# Fitting a minibinder to glutaredoxin-S4

The starting design was a 67-residue minibinder that laid its first and third helices across a largely helical face of its target, monothiol glutaredoxin-S4 from Arabidopsis thaliana.

Target sequence: MDKLQKMISEKSVVIFSKNSCCMSHTIKTLFIDFGVNPTIYELDEINRGKEIEQALAQLGCSPTVPVVFIGGQLVGGANQVMSLHLNRSLVPMLKRVGALWL

Starting binder: SRAYPRPTIKTRRAVLYFLRFERGRIIDVQRVINKIDEAAAEVRRAPIPEADRRQLMEFLGLLRNHL

Predicted complex (target, then binder):
């Protein structure tokens, strides 16, 4: 839990992903298009990735990647991020956490 | 596997067309619908886990329903 909390708080946009997951590449494309370069942890490529996956489950995250945090707050997966965008809430959130400038 | 999943190419393209349409850089909504439908067709036939297929189809549906 302490390691996961550091990872979540280290950067303004943090994505837990797997290189094998099709949806994870789509969500990265979305953030890059907004001009945000998210910090991405590929759980299938890093040491102790399964330990981090278990910690994410304890936070109520689905075991399904991608899992997105913005400003240390859980947003969810790709559908939740896109829903925030379609509701015009995503860009204001990114600006509030310093991931985007005016 | 470790390989980059092929079905994400058309899904990523559909997302970019959708965003350009929102910004007024693509005027013809049918072009965006066509890209979404092309991505959906690719996802339906791809040799990928059913959970991944479900996620991608739901995401594409979210885009399409918004149009």
């Amino acid at each position: 839990m302490d390691k996961l909390q550091k990872m979540i708080s280290e950067k303004s946009v943090v994505i837990f992903s797997k290189n094998s997951c099709c949806m994870s590449h789509t969500i990265k494309t979305l953030f890059i298009d907004f001009g945000v370069n998210p910090t991405i942890y590929e759980l299938d490529e890093i040491n102790r990735g399964k330990e981090i996956e278990q910690a994410l489950a304890q936070l109520g995250c689905s075991p399904t990647v991608p899992v997105v945090f913005i400003g240390g707050q859980l947003v969810g997966g790709a559908n939740q991020v896109m829903s925030l965008h379609l509701n015009r809430s995503l860009v204001p959130m990114l600006k509030r956490v310093g991931a985007l400038w005016l | 596997s470790r390989a980059y999943p092929r079905p994400t190419i058309k899904t990523r393209r559909a997302v970019l067309y959708f965003l350009r349409f929102e910004r007024g850089r693509i005027i013809d909504v049918q072009r965006v619908i066509n890209k979404i439908d092309e991505a959906a067709a690719e996802v339906r036939r791809a040799p990928i886990p059913e959970a991944d297929r479900r996620q991608l189809m739901e995401f594409l549906g979210l885009l399409r329903n918004h149009l």

Binder helix 1 ran along the target helix bearing Cys22, His25, Thr26, Thr29 and Asp33, with the binder's N-terminal loop resting at one end. Helix 3 covered target Met23 and a neighbouring helix carrying Ala78, Met82 and Leu86.

Every structure and every effect on binding here was computed, with nothing measured experimentally. Each step altered the best design so far, called the baseline, and its changes were carried forward only if the variant ranked higher.

## The contact faces of the two helices

In step 1, the Arg12Asp variant was set against the baseline, and its predicted binding was indistinguishable. On binder helix 1, arginine had leaned on target His25 and Thr29, hydrogen-bonding to the latter. Aspartate gave up His25 but formed hydrogen bonds with both Thr26 and Thr29. Threonine hydroxyls can partner either side chain, which may explain the even trade.

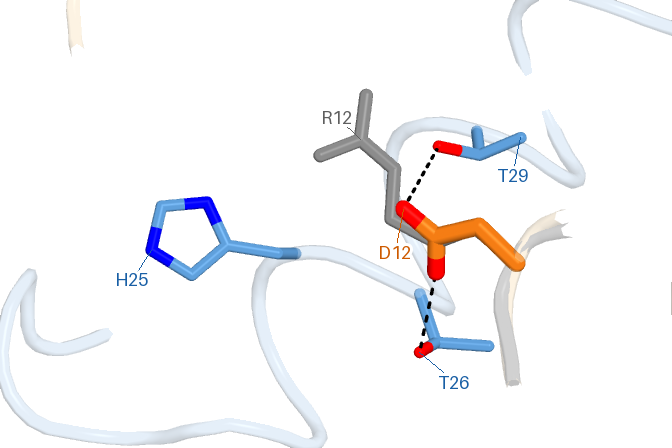
Arg12Asp is shown with the old side chain in gray, the new one in orange, and target His25, Thr26 and Thr29 in blue. Each close-up shows one of several predicted models, with close polar atoms joined by dashes; the text follows the consensus of the predictions, so the two can differ.

Step 2 tried Gln55Phe, which sharply lowered predicted affinity. The glutamine, on helix 3, had rested against target Met23 and hydrogen-bonded to the backbone of Val65. A phenyl ring cannot make that bond, but the variant could not be placed reliably on the target, so the cause remained uncertain.

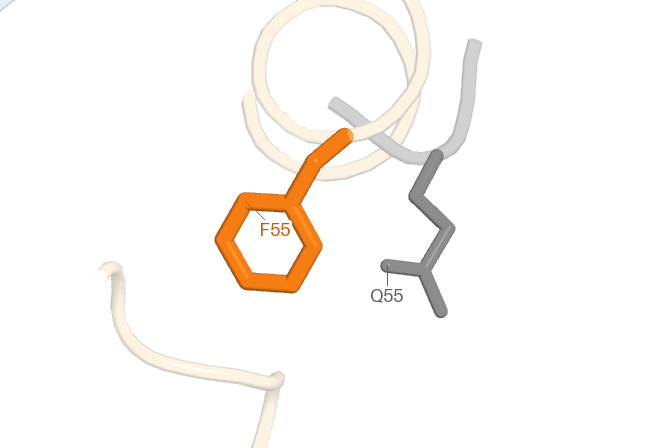
Gln55Phe is shown with the old binder laid onto the new pose and no target residue near enough to draw.

In step 3, the Phe59Trp variant seemed, by prediction, to bind far less strongly than the baseline. Phe59 on helix 3 had sat among target Met23, Thr26, Ala78 and Met82. Tryptophan kept these neighbours, reached Ile27 and Leu30, and hydrogen-bonded to the Ala78 backbone. However, binder Gln55 came off target Met23, and binder Leu62 off Met82. The larger ring may have won its extra contacts by disturbing the fit around it.

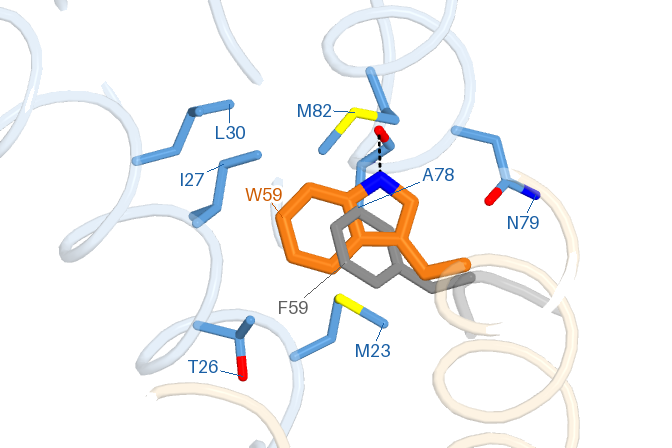
Phe59Trp is shown among target Met23, Thr26, Ile27, Leu30, Ala78 and Met82.

With His66Phe in step 4, modelled binding held steady. Either ring, near the end of helix 3, lay against target Leu86, although some contacts shifted around the binder's loop and helix 1. A more hydrophobic ring apparently added little at this edge.

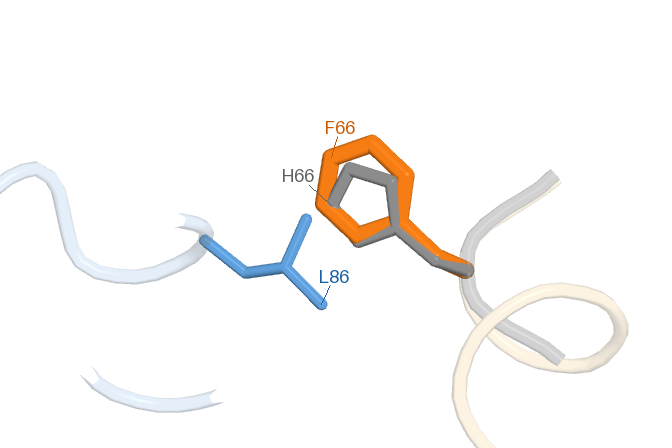
His66Phe is shown beside target Leu86.

Step 5 introduced Val15Leu, and the result was an improvement in predicted binding. Valine on helix 1 had only grazed target Thr26 and Leu30. Leucine, longer by a carbon, settled against both and also reached Thr29 and Met82. Binder Phe18 gained contact with Met82 too, while binder Phe59 lost target Ala78. Leucine probably filled a poorly packed space between the target's helices, and this variant became the baseline.

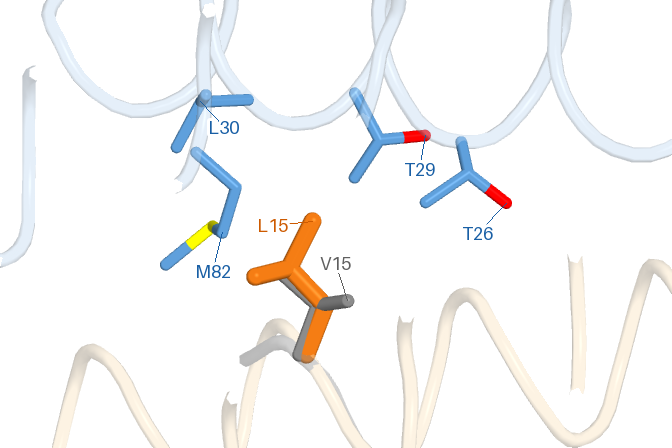
Val15Leu is shown with target Thr26, Thr29, Leu30 and Met82.

## Around the target's His25 and its threonines

In step 6, Arg12Asp was compared with the new Leu15 baseline, and computed binding was about the same. Aspartate again exchanged contact with target His25 for hydrogen bonding to Thr26 as well as Thr29. The binder's N-terminal region gained contacts with target Cys22 and His25, but Leu15 slipped off target Thr29. These shifts appeared to cancel, and arginine stayed.

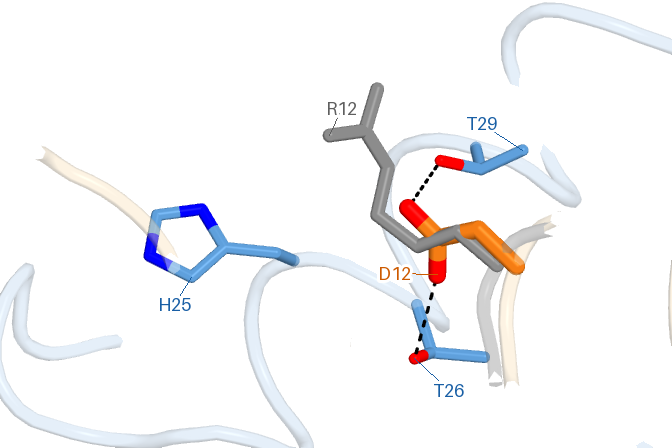
Arg12Asp is shown facing target His25, Thr26 and Thr29.

Step 7 combined Ala3Asn, Arg12Tyr and Gln55Met, which together lowered predicted affinity. In the binder's loop, Ala3 had brushed target Asn19 and His25, whereas asparagine found no lasting partner. Tyr12 lay against target His25 and Thr29 without arginine's hydrogen bond. Met55 pressed on target Met23, which glutamine only skimmed in this baseline. Binder Thr8, Thr11 and Leu15 all lost some packing, suggesting a looser helix 1, though no single change could be blamed.

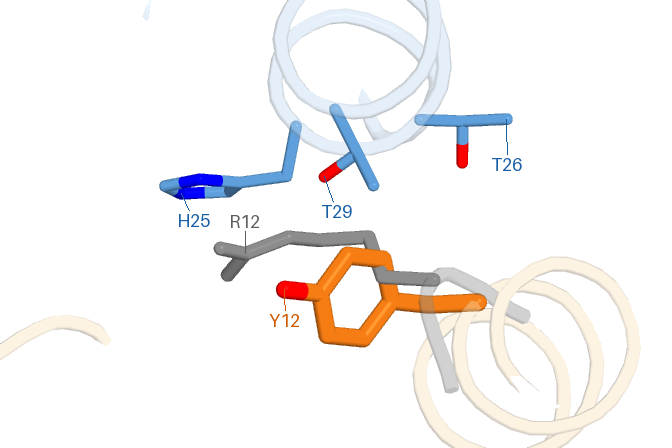
Arg12Tyr is shown with target His25, Thr26 and Thr29.

In step 8, the variant with Arg12Tyr, Gln55Leu and Leu62Gln appeared in the prediction to bind slightly less strongly than the baseline. Tyrosine again lacked the hydrogen bond to target Thr29, while Leu55 bonded through its backbone to target Asn79. On helix 3, Leu62 had rested on target Asn79 and Met82. Glutamine kept Met82 and added hydrogen bonds to Asn79 and the Ser83 backbone. Polar groups must shed water to form such bonds, so these gains may not have repaid the packing lost by binder Thr8, Thr11 and Leu15.

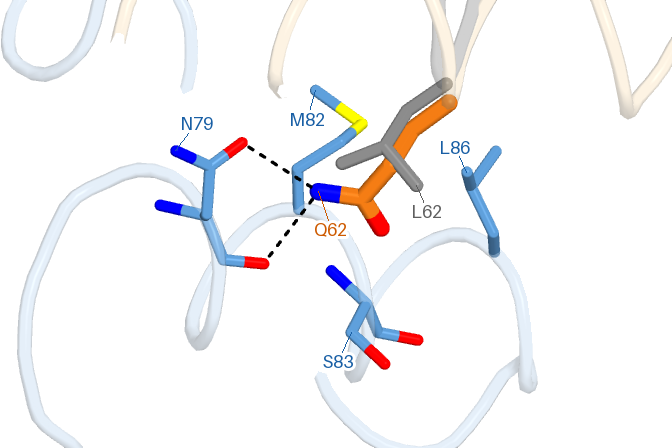
Leu62Gln is shown beside target Asn79, Met82, Ser83 and Leu86.

## The target's Cys22 and Met82 patches

With Leu56Ala in step 9, predicted binding probably weakened. Leucine on helix 3 had touched target Cys22 and Met23, while alanine reached only Met23. Binder Phe59 regained target Ala78, but Leu15 lost target Thr29. In this setting, the trimmed side chain may have given up more packing than its neighbours recovered, and the baseline kept leucine.

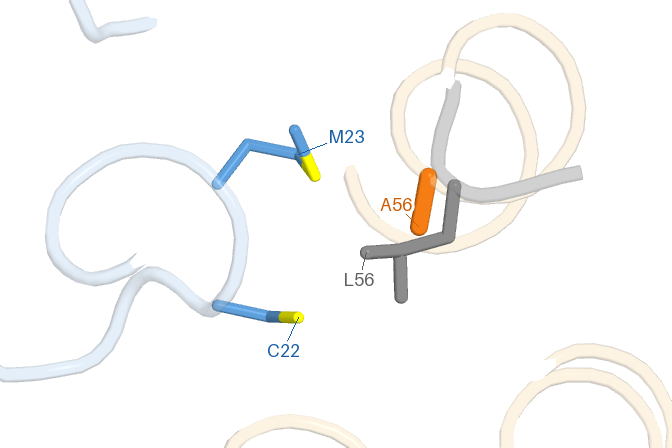
Leu56Ala is shown with target Cys22 and Met23.

Step 10 brought in Thr8Glu, Glu58Gln and Leu62Val, and what followed was a decline in computed binding. Glu8 on helix 1 kept threonine's contacts with target Cys22 and His25 and added hydrogen bonds to the backbone of Ser24 and His25. On helix 3, Gln58 still hydrogen-bonded to target Asn79 and Val62 still touched Met82, but neither position lay snugly against Asn79 any longer. Binder Arg12 also lost its bond to target Thr29. Thinner packing around Asn79 was one possible cause, but the changes were not tested separately.

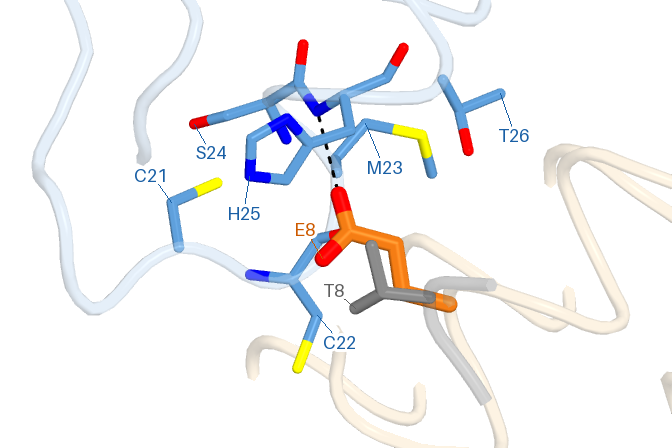
Thr8Glu is shown alongside the target stretch from Cys21 to Thr26.

In step 11, the Leu62Met variant was weighed against the baseline, and its predicted binding was inferior. Methionine retained leucine's contacts with target Asn79 and Met82 and extended to Ser83 and Leu86. Across the interface, binder Arg6 picked up target Asn19 and His25, but binder Thr8, Thr11 and Leu56 lost their hold on His25, Thr26 and Cys22, respectively. Longer reach at one end may have unsettled the other.

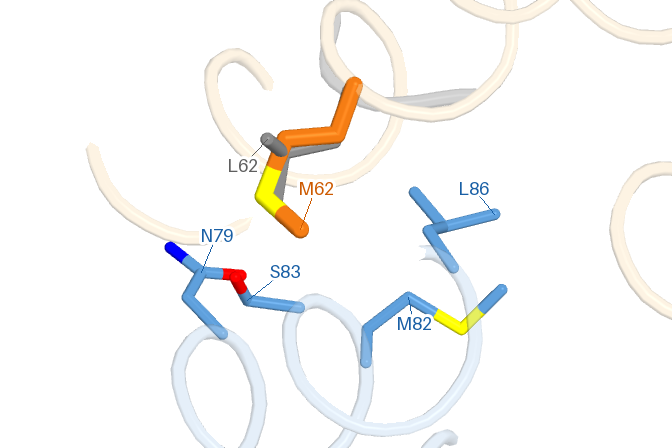
Leu62Met is shown with target Asn79, Met82, Ser83 and Leu86.

Step 12 joined Thr8Ala, Arg12Asp and Leu63Met, which slightly raised predicted affinity. Ala8 kept target Cys22 but let go of His25, and Asp12 made its familiar hydrogen bonds to target Thr26 and Thr29. On helix 3, Met63 lay against target Met82 just as leucine had. Binder Phe59 gained packing against target Asn79, while Thr11 came off target Thr26. The contacts offered no clear explanation for the small gain, and all three changes entered the baseline as a group.

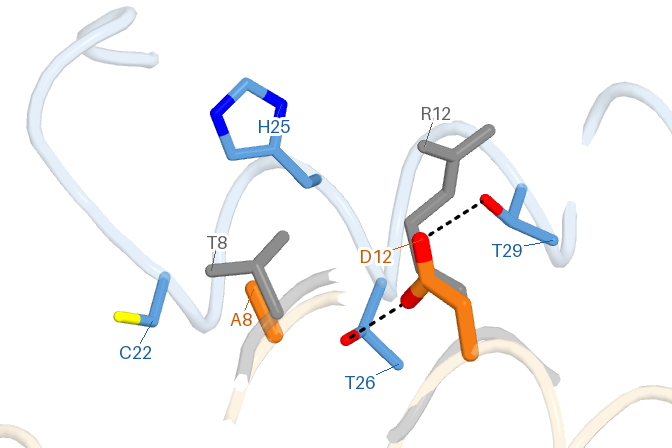
Arg12Asp and Thr8Ala are shown with target Cys22, His25, Thr26 and Thr29.

## Helix 3 between the target's Met23 and Asn79

In step 13, the variant carrying Glu22Leu, Gln55His and Leu62Ile seemed, as modelled, to bind a little less strongly than the baseline. Glu22 on helix 1 had hydrogen-bonded to target His85, which leucine could not do and hardly reached. His55 moved to target Thr64, giving up glutamine's contact with Met23 and its backbone bond to Asn79. Ile62 kept leucine's partners, target Asn79 and Met82. The lost hydrogen bonds plausibly contributed, though each change's share was unknown.

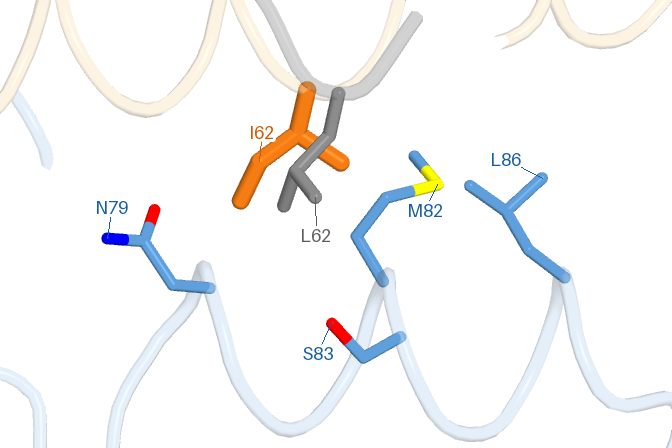
Leu62Ile is shown near target Asn79, Met82, Ser83 and Leu86.

With Phe59Ser in step 14, predicted binding weakened greatly. Serine kept the contact with target Met23 and the backbone hydrogen bond to Asn79, but the ring's packing against Thr26, Ala78, Asn79 and Met82 disappeared. Binder Phe18 and Glu22 also lost packing against target Met82 and His85. A small polar side chain probably left this largely hydrophobic pocket unfilled. Taken with the tryptophan result, that suggested a site closely matched to phenylalanine.

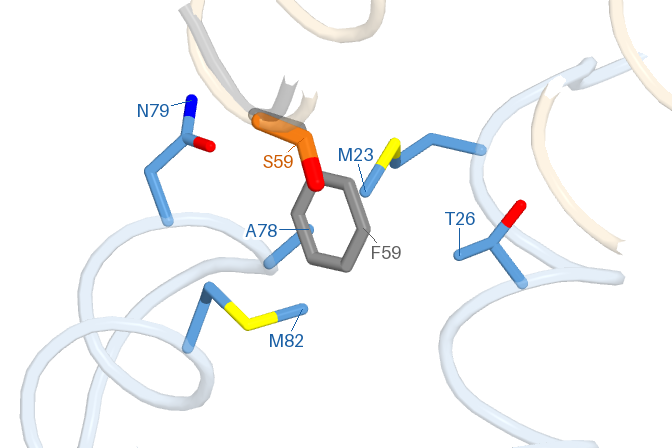
Phe59Ser is shown among target Met23, Thr26, Ala78, Asn79 and Met82.

Step 15 introduced Leu56Ala into the current baseline, and the result was an improvement in computed binding. As in step 9, alanine kept target Met23 and lost Cys22. This time, however, binder Thr11 settled against Cys22 and hydrogen-bonded to target Thr26, and binder Pro5 reached target Ser20, although Phe18 and Phe59 gave up some packing.

The two attempts differed in that Ala8, Asp12 and Met63 were now present. In their company, a smaller residue at position 56 may have let helix 1 seat more closely. Ala56 was carried forward.

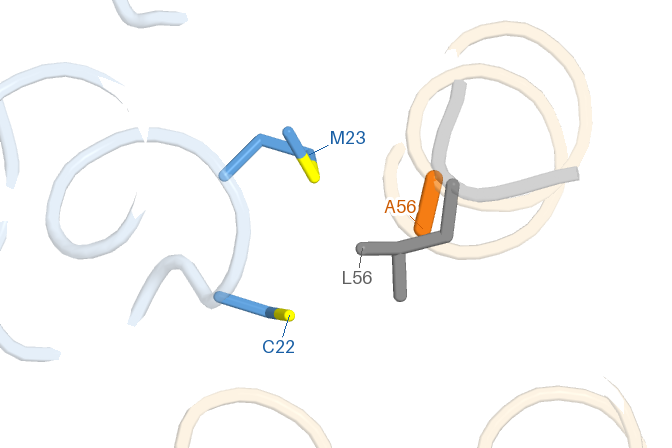
Leu56Ala is shown next to target Cys22 and Met23.

## The N-terminal loop and the polar rim

In step 16, the Tyr4Met variant was set beside the baseline, and their predicted binding could not be told apart. Tyrosine in the binder's loop had rested on target His25, whereas methionine only grazed Asn19 and Ser20. Binder Ala3 found target Asn19, Asp44 and Glu45, while binder Pro5, Ala8 and Thr11 lost contacts. The loop seemed able to swap one arrangement for another, and tyrosine remained.

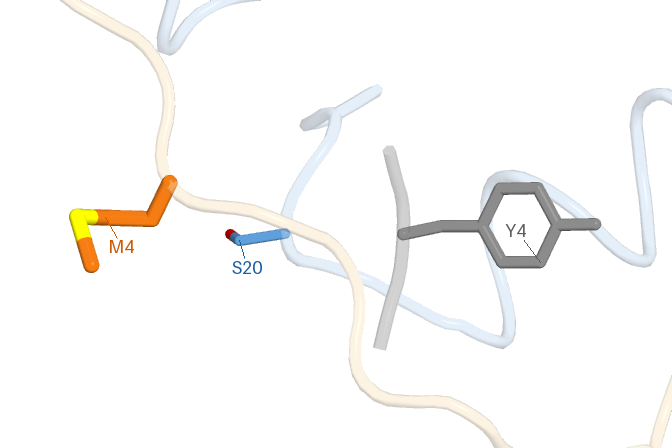
Tyr4Met is shown near target Ser20, with the old binder laid onto the new pose.

Step 17 tried Glu58Arg, which left modelled affinity essentially unchanged. Glutamate on helix 3 had both touched and hydrogen-bonded to target Asn79, and arginine kept the contact without the bond. Tolerance of a full charge reversal suggested that neither the charge nor that bond was decisive here. The baseline kept Glu58.

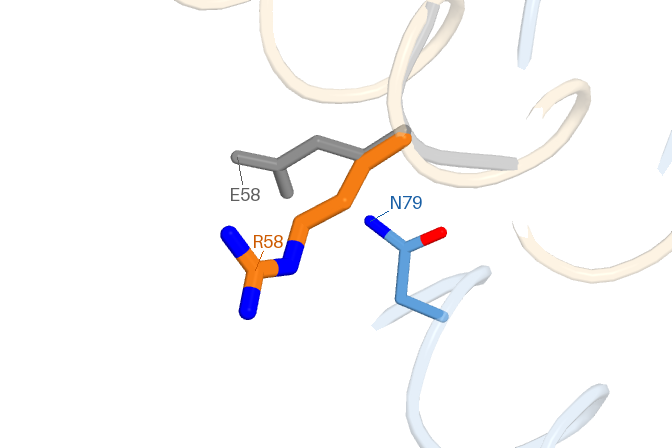
Glu58Arg is shown beside target Asn79.

In step 18, the Gln55Glu variant was predicted to bind about as strongly as the baseline. Glutamine had lain against target Met23 and hydrogen-bonded to the backbone of Val65 and Ala78. Glutamate instead bonded to target Asn79 through both its side chain and its backbone. A polar residue of similar shape apparently found an equivalent arrangement, and the change was not retained.

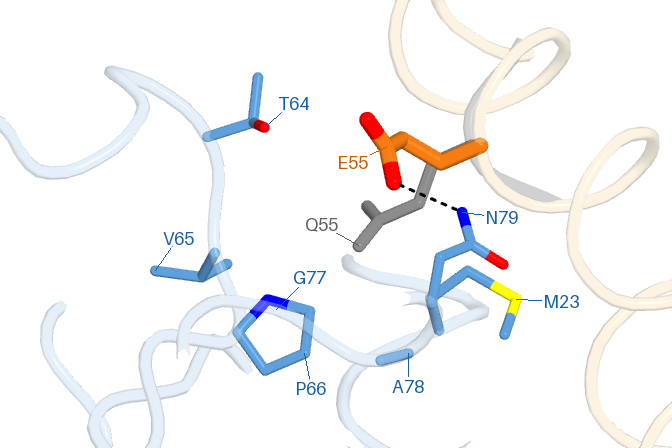
Gln55Glu is shown with target residues including Met23, Val65, Ala78 and Asn79.

## The whole interface

The best design overall came from step 15 and carried Thr8Ala, Arg12Asp, Val15Leu, Leu56Ala and Leu63Met. Its predicted binding ranked far above that of the start, and its interface was modelled with confidence.

Final binder: SRAYPRPAIKTDRALLYFLRFERGRIIDVQRVINKIDEAAAEVRRAPIPEADRRQAMEFLGLMRNHL

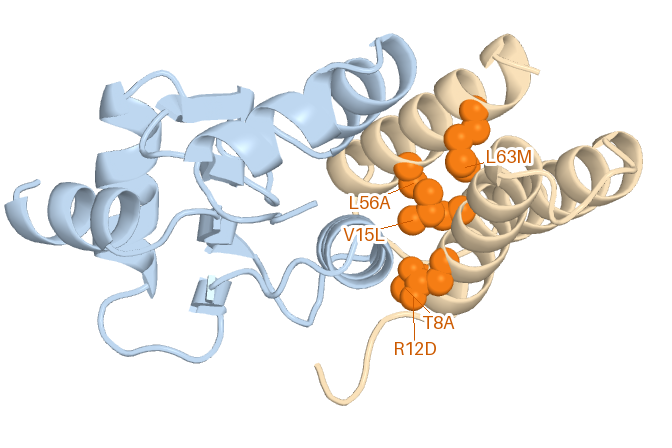
The final complex is shown with the target in pale blue, the binder in pale orange, and the side chains that differ from the start as orange spheres.

Against this target, the predictions favored a closely fitted hydrophobic centre. That meant leucine over valine at binder position 15, reaching target Thr26, Thr29 and Leu30, and phenylalanine at position 59, between target Met23 and Met82. Leucine remained the preferred residue at binder position 62, where methionine fared worse and other replacements appeared only in combinations that lost ground. Alanine was favored at position 56, but only alongside Ala8, Asp12 and Met63.

Around that centre, the predictions favored keeping polar partners. Binder position 12 accepted arginine or aspartate, both hydrogen-bonding to target Thr29, and position 55 accepted glutamine or glutamate. The best design also retained binder Glu22 against target His85 and a salt bridge from binder Arg23 to target Asp33, though neither was tested alone. Binder positions 4, 58 and 66 tolerated the replacements tried.

The changes predicted to cost most were tryptophan or serine at position 59 and phenylalanine at position 55. The predictions also argued against adding size merely to touch more of the target: Trp59 and Met62 both reached new residues, yet contacts were lost elsewhere and each design ranked lower.